# Nanobody variants against a TusA family sulfurtransferase

The target is a TusA family sulfurtransferase from Hyphomicrobiales, possibly a single domain of the protein.

Target sequence: MDTIPLDLRGLKCPLPVLRVRKALSMAQAGTLLVVHCTDPMAAIDLPNLARETGNVIERQGDADGAIVFHIRKAA

Starting nanobody sequence: QVQLVETGGGLVQPGGSLRLSCTASGFTLGDYAMNWVRQAPGKGLEWLSGISSSGGFAYYVDSVKGRFTISRDNAKNTLYLQMNSLQPDDTAVYFCARSDDKYMFGPVDMDYWGQGTQVTVSS

The two are predicted to dock like this:
Amino acid sequence: MDTIPLDLRGLKCPLPVLRVRKALSMAQAGTLLVVHCTDPMAAIDLPNLARETGNVIERQGDADGAIVFHIRKAA
Amino acid sequence: QVQLVETGGGLVQPGGSLRLSCTASGFTLGDYAMNWVRQAPGKGLEWLSGISSSGGFAYYVDSVKGRFTISRDNAKNTLYLQMNSLQPDDTAVYFCARSDDKYMFGPVDMDYWGQGTQVTVSS
């Protein structure tokens, strides 16, 4: 089971969602993406992306000025 | 002694509003991310919303987005859920639950739960 960090701080819509979509398309089932972003639109876009692609947000929150998502690649 | 107590449930007509409160004792609410979860009759648990320890970041599932608002008053050690535009499908026991993480919330790893408060939406 792999954990892949994605540091997307400073990127603005639509770049965070495009980078996460690409990472999810390439990831194996069970992979955990740990995503850091700073664009407030990511708080809307990334949960929508996970739902659209059948993947799971296990946790989310804020830390050190970033929004953090734990996105599990589903089977 | 960690304890969470929900209040504010009751009977309401469709389209109505309720505000749920969750009062914490035995720990400082402001040190934890918090969640609201509900269980409709005969159904499993449905995670609805979470909020960061500061209150600066919140998320809602689609079924309640735009109708429900999670908030917290850390000085009063209390979590809230404002529920507007209630429909019969919202009938459930509502629980507040503490995340096992100080900063992050979600449907995974909630460690302490309240007893729940009944919300009934009936015409």

Numbering runs sequentially along each chain, without an antibody scheme. The target site combines strand residues Ile57 to Asp62 and Ile67 to His70 with helical Ala43, Pro47 and Arg51.

The binder meets it with Phe57 and Tyr59 from its CDR2 loop and Met104, Phe105 and Val108 from CDR3. Binder Asp100, Asp101 and Asp109 form salt bridges with target Arg59, and the binder's framework Asp62 pairs with target Arg51.

All structures and binding outcomes here are computed rather than measured. Each trial is compared with the parent, the best design so far.

Trial 1. After Tyr59Asp, predicted affinity is about the same, and the parent stays. The tyrosine lies against target Pro47 and Gln60 and hydrogen-bonds to Arg51. Aspartate keeps only Gln60, and binder Phe57 loses target Ala43, but a new hydrogen bond from the aspartate to Gln60 may compensate.

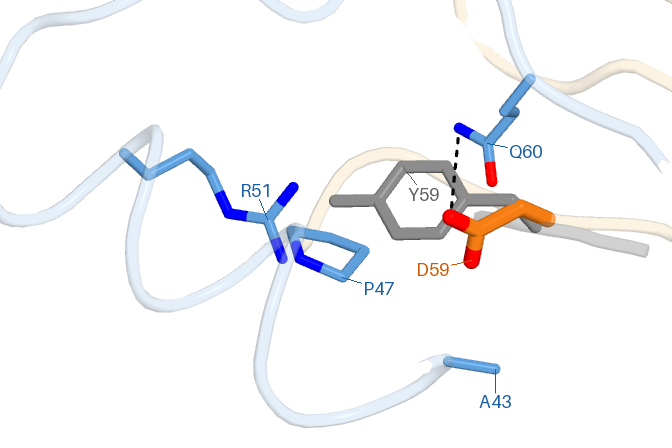
Tyr59Asp, old side chain gray and new orange, with target Ala43, Pro47, Arg51 and Gln60 in blue. Dashes in these pictures mark polar contacts in a single prediction; the text goes by what most predictions agree on, which may be fewer bonds.

Trial 2. Owing to Phe57Tyr and Tyr59Arg together, the modelled complex weakens. The parent's two rings cover target Ala43, Pro47, Gln60 to Asp62, and Ile67, whereas the variant cannot be placed reliably. Arginine might be repelled by target Arg51, but this trial cannot separate the edits.

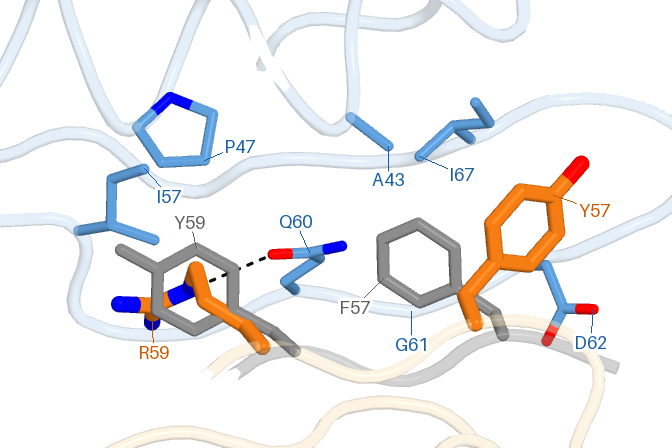
Phe57Tyr and Tyr59Arg with target residues including Pro47, Gln60 and Ile67.

Trial 3. Introducing Phe105Ile into the binder sharply lowers its predicted affinity. Phenylalanine rests on target Gln60 while their backbones share a hydrogen bond. The variant's position is uncertain, but a branched side chain may be a poor substitute for the flat ring.

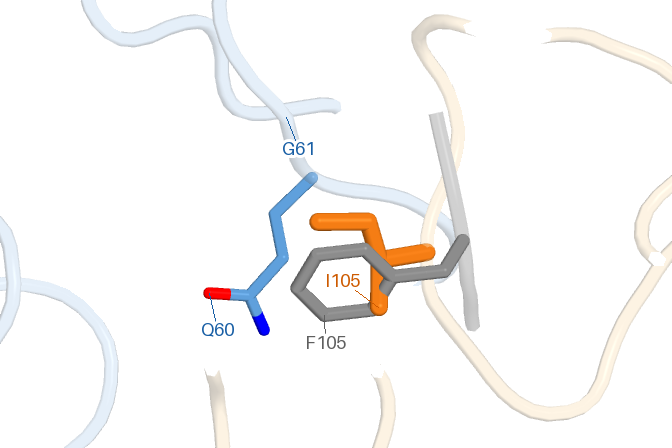
Phe105Ile, overlaid on the parent's pose, with target Gln60 and Gly61.

Trial 4. Given Ser52Arg, the model would expect greatly diminished binding. The small serine only grazes target Asp62. Arginine could in principle pair with that acid, yet no dependable arrangement emerges, perhaps because it lacks room.

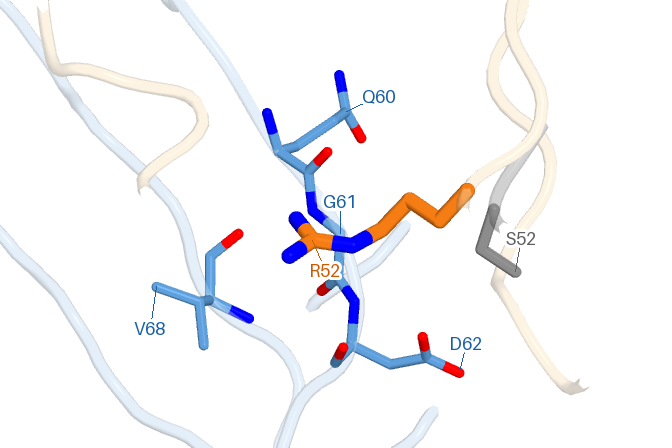
Ser52Arg, overlaid on the parent's pose, with target Gln60, Gly61, Asp62 and Val68.

Trial 5. After Phe105Val, predicted affinity is far lower, and the binding geometry is unresolved. Like isoleucine, valine is hydrophobic but branches beside the backbone, so it probably cannot reproduce the ring's fit against target Gln60.

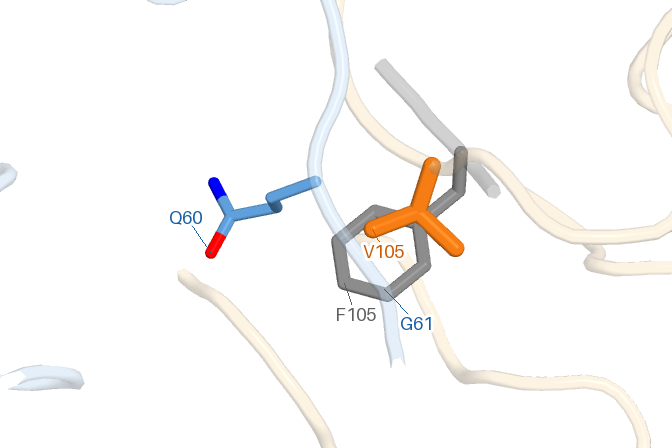
Phe105Val, overlaid on the parent's pose, with target Gln60 and Gly61.

Trial 6. Owing to Phe57Tyr alone, the modelled complex strengthens, and this variant becomes the parent. The ring gives up target Ala43 but keeps Gln60, Gly61, Asp62 and Ile67, while a new hydrogen bond to Gln60 plausibly supplies the gain. This points to Tyr59Arg as the likely liability in trial 2.

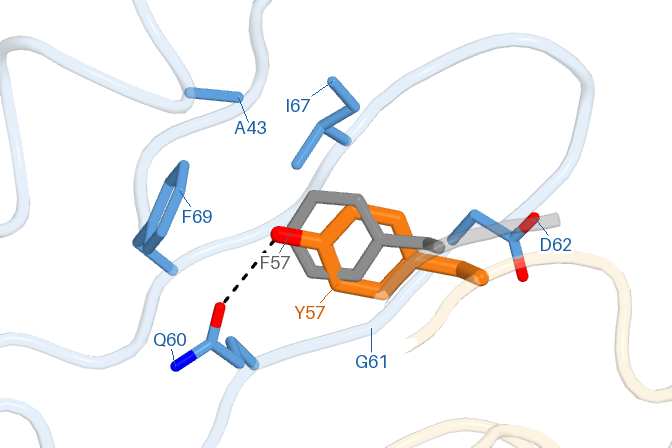
Phe57Tyr with target residues including Ala43, Gln60 and Ile67.

Trial 7. Introducing Ser53Gly and Tyr103Asn raises predicted affinity, and both are carried forward. Binder position 53 has no steady target contact before or after, and either residue at 103 merely brushes target Gln60, Gly61 and Asp62. The contacts do not explain the gain, and neither edit can be credited alone.

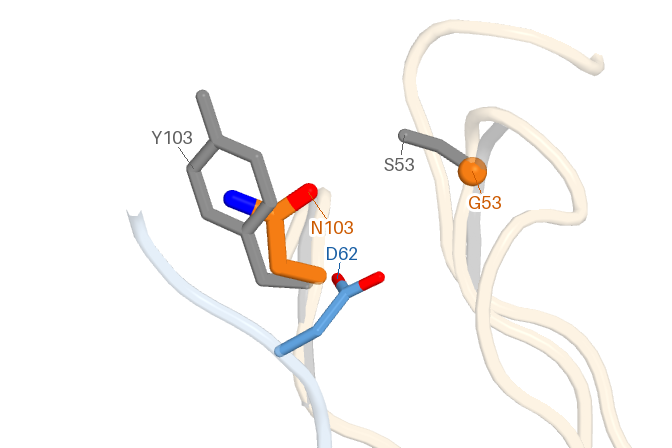
Ser53Gly and Tyr103Asn with target Asp62.

Trial 8. Given Asp109Gly, the model would expect improved binding, so the edit joins the parent. Glycine surrenders the aspartate's packing and salt bridge with target Arg59. However, binder Pro107 now meets target Glu58, and the backbone of binder Val108 hydrogen-bonds to Arg59 and to the Glu58 backbone. Glycine's flexibility may let the loop settle along the strand.

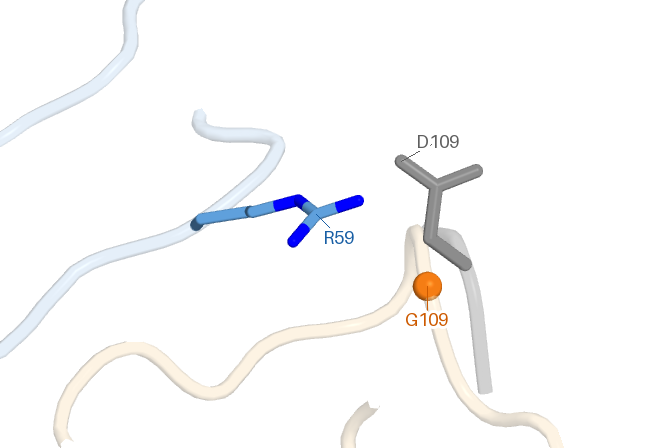
Asp109Gly with target Arg59.

Trial 9. After Ser52Leu and Tyr57Trp, predicted affinity is far lower. Leucine, like serine, hardly reaches the target. Tryptophan retains only target Ile67, losing the Gln60 hydrogen bond and the packing along Gln60 to Asp62. A new backbone hydrogen bond between binder Asn103 and target Asp62 does not make up the difference. Added bulk at either position could be responsible.

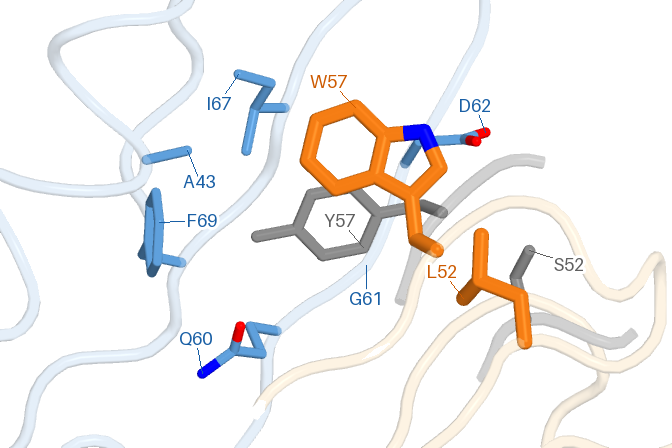
Ser52Leu and Tyr57Trp with target residues including Gln60, Asp62 and Ile67.

Trial 10. Owing to Tyr57Phe, the modelled complex weakens greatly. Phenylalanine keeps the ring's packing and regains target Ala43, but loses the hydrogen bond to Gln60. Since the side chains differ only by a hydroxyl, this reversal of trial 6 suggests that the bond matters more.

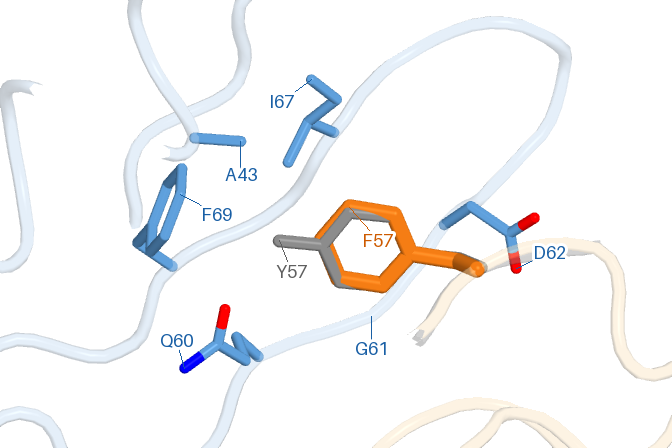
Tyr57Phe with target residues including Ala43, Gln60 and Ile67.

Trial 11. Introducing Tyr59Leu steeply lowers predicted affinity. In this parent, tyrosine touches target Pro47 and Gln60, while leucine reaches only Gln60. Losing Pro47 is an incomplete explanation, because aspartate loses it at no evident cost in trial 1. Leucine's lack of a compensating hydrogen bond may matter, as may the different parent.

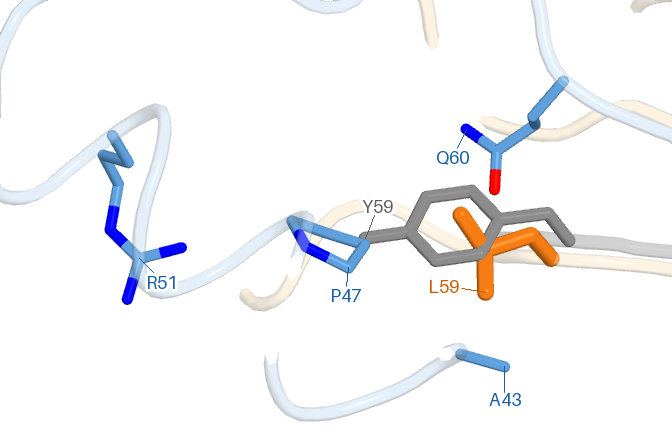
Tyr59Leu with target Ala43, Pro47, Arg51 and Gln60.

Trial 12. Given Phe105Gln, the model would expect much poorer binding. It offers no trustworthy placement from which to read new contacts. A flexible, polar side chain presumably lacks the broad face that phenylalanine presents to target Gln60.

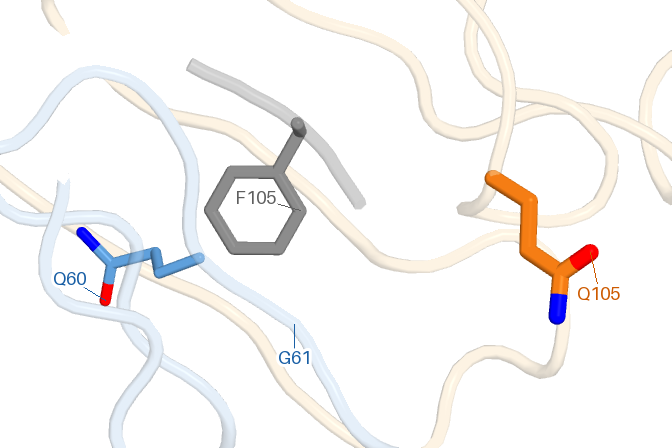
Phe105Gln, overlaid on the parent's pose, with target Gln60 and Gly61.

Trial 13. After Asp101Phe, predicted affinity is lower. The aspartate only skims target Arg59 in this parent, whereas phenylalanine presses against it. Meanwhile, binder Tyr57 gains target Ala43 and binder Met104 loses target Gly61. That loss, or the removal of negative charge near Arg59, may outweigh the added packing.

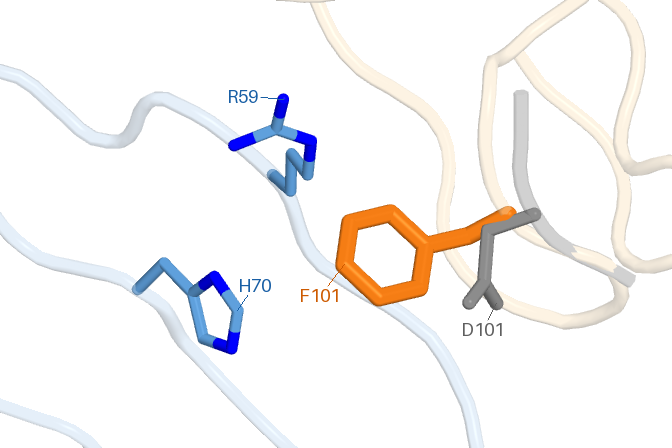
Asp101Phe with target Arg59 and His70.

Trial 14. Owing to Met104Trp, the modelled complex becomes much weaker. Methionine spans both target strands, touching Arg59, Gln60, Gly61, Val68 and His70. Tryptophan loses Gln60 but keeps the others and adds target Asp62 and Ala63. Despite its wider reach, the rigid ring probably fits less closely than flexible methionine.

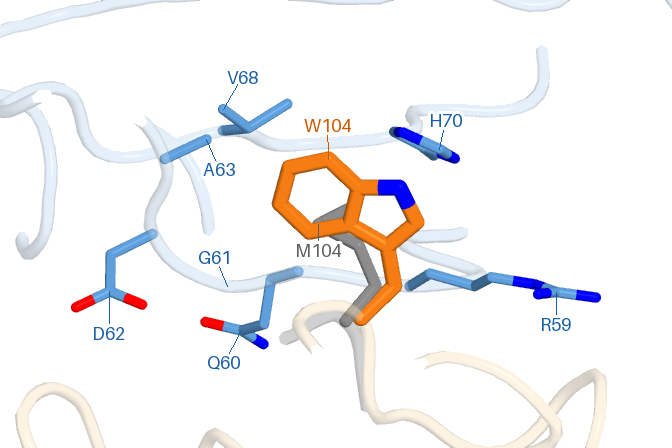
Met104Trp with target residues including Gln60, Ala63, Val68 and His70.

Trial 15. Introducing Phe105Tyr greatly lowers predicted affinity. Tyrosine preserves both the backbone hydrogen bond and the packing with target Gln60, but binder Tyr57 loses its own packing there. The extra hydroxyl may disturb this shared patch, though the contacts explain little of so large a drop.

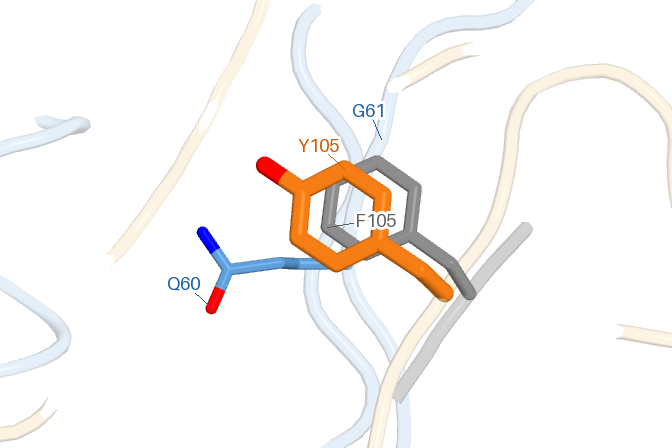
Phe105Tyr with target Gln60 and Gly61.

Trial 16. Given Val108Leu, the model would expect diminished binding. Leucine maintains valine's packing and backbone pairing with target Glu58, but its backbone no longer hydrogen-bonds to Arg59. The longer side chain may nudge the loop out of position.

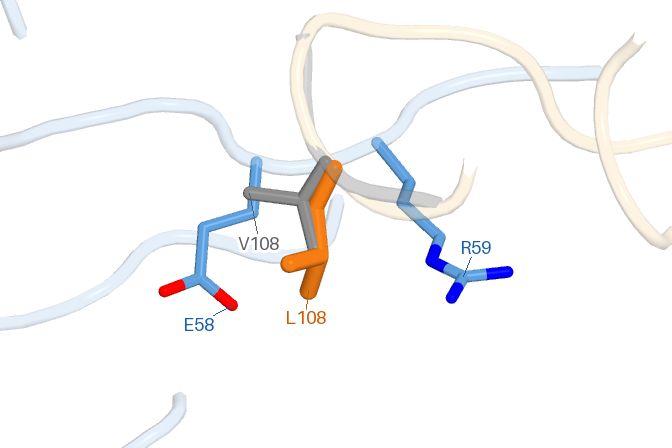
Val108Leu with target Glu58 and Arg59.

Trial 17. After Met104His and Gly106Lys, predicted affinity is far lower, with no reliable structure for the complex. Histidine may fail to match methionine's reach across the strands, or lysine may crowd a spot where glycine sits just beside target Glu58 and Arg59. Their effects cannot be separated.

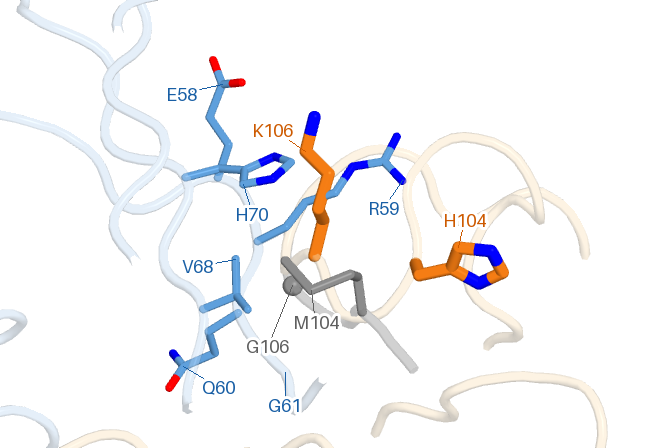
Met104His and Gly106Lys, overlaid on the parent's pose, with target Glu58 to Gly61, Val68 and His70.

Trial 18. Owing to Phe105Asp, the modelled complex weakens severely, and the parent stands. The new contacts are uncertain, but a short, charged side chain is unlikely to replace the ring against target Gln60 and would be costly to bury.

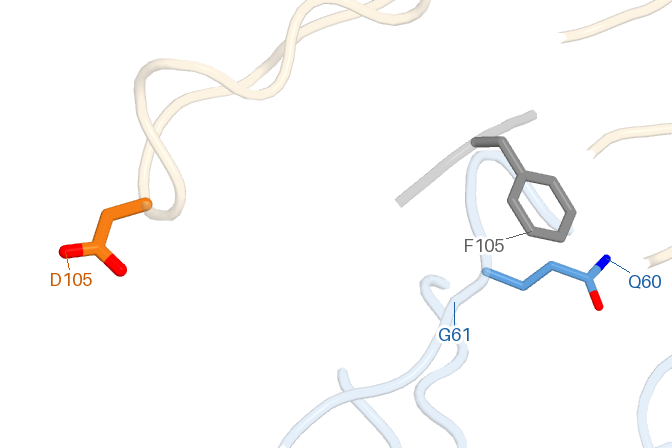
Phe105Asp, overlaid on the parent's pose, with target Gln60 and Gly61.

The best design overall comes from trial 8. It carries Ser53Gly, Phe57Tyr, Tyr103Asn and Asp109Gly, has a confidently modelled interface, and is predicted to bind far better than the start.

Final sequence: QVQLVETGGGLVQPGGSLRLSCTASGFTLGDYAMNWVRQAPGKGLEWLSGISGSGGYAYYVDSVKGRFTISRDNAKNTLYLQMNSLQPDDTAVYFCARSDDKNMFGPVGMDYWGQGTQVTVSS

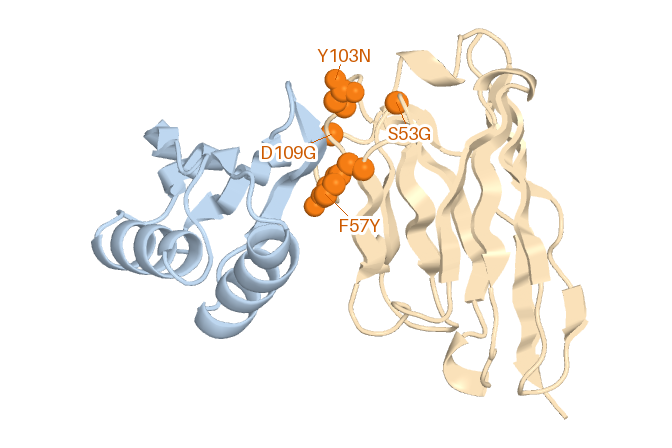
The final complex, target pale blue and binder pale orange, with side chains that differ from the start as orange spheres.

The predictions favor a binder that follows the target strand from Glu58 to Asp62 and surrounds Gln60. On the binder, that means tyrosine at 57 for packing and hydrogen bonding, flexible methionine at 104 across both strands, and phenylalanine at 105, where even tyrosine fares badly. Tyrosine suits position 59, although aspartate is tolerated in the starting design.

They also favor binder Val108 with Gly109, which appears to permit backbone bonds to target Glu58 and Arg59, and binder Gly53 and Asn103 as a pair. The final binder retains acids facing the target's arginines, Asp62 at Arg51 and Asp100 at Arg59, though neither acid is varied. The edits to avoid are replacing Phe105, removing the Tyr57 hydroxyl, placing leucine or probably arginine at 59, and adding bulk at 52, 101, 104 or 108.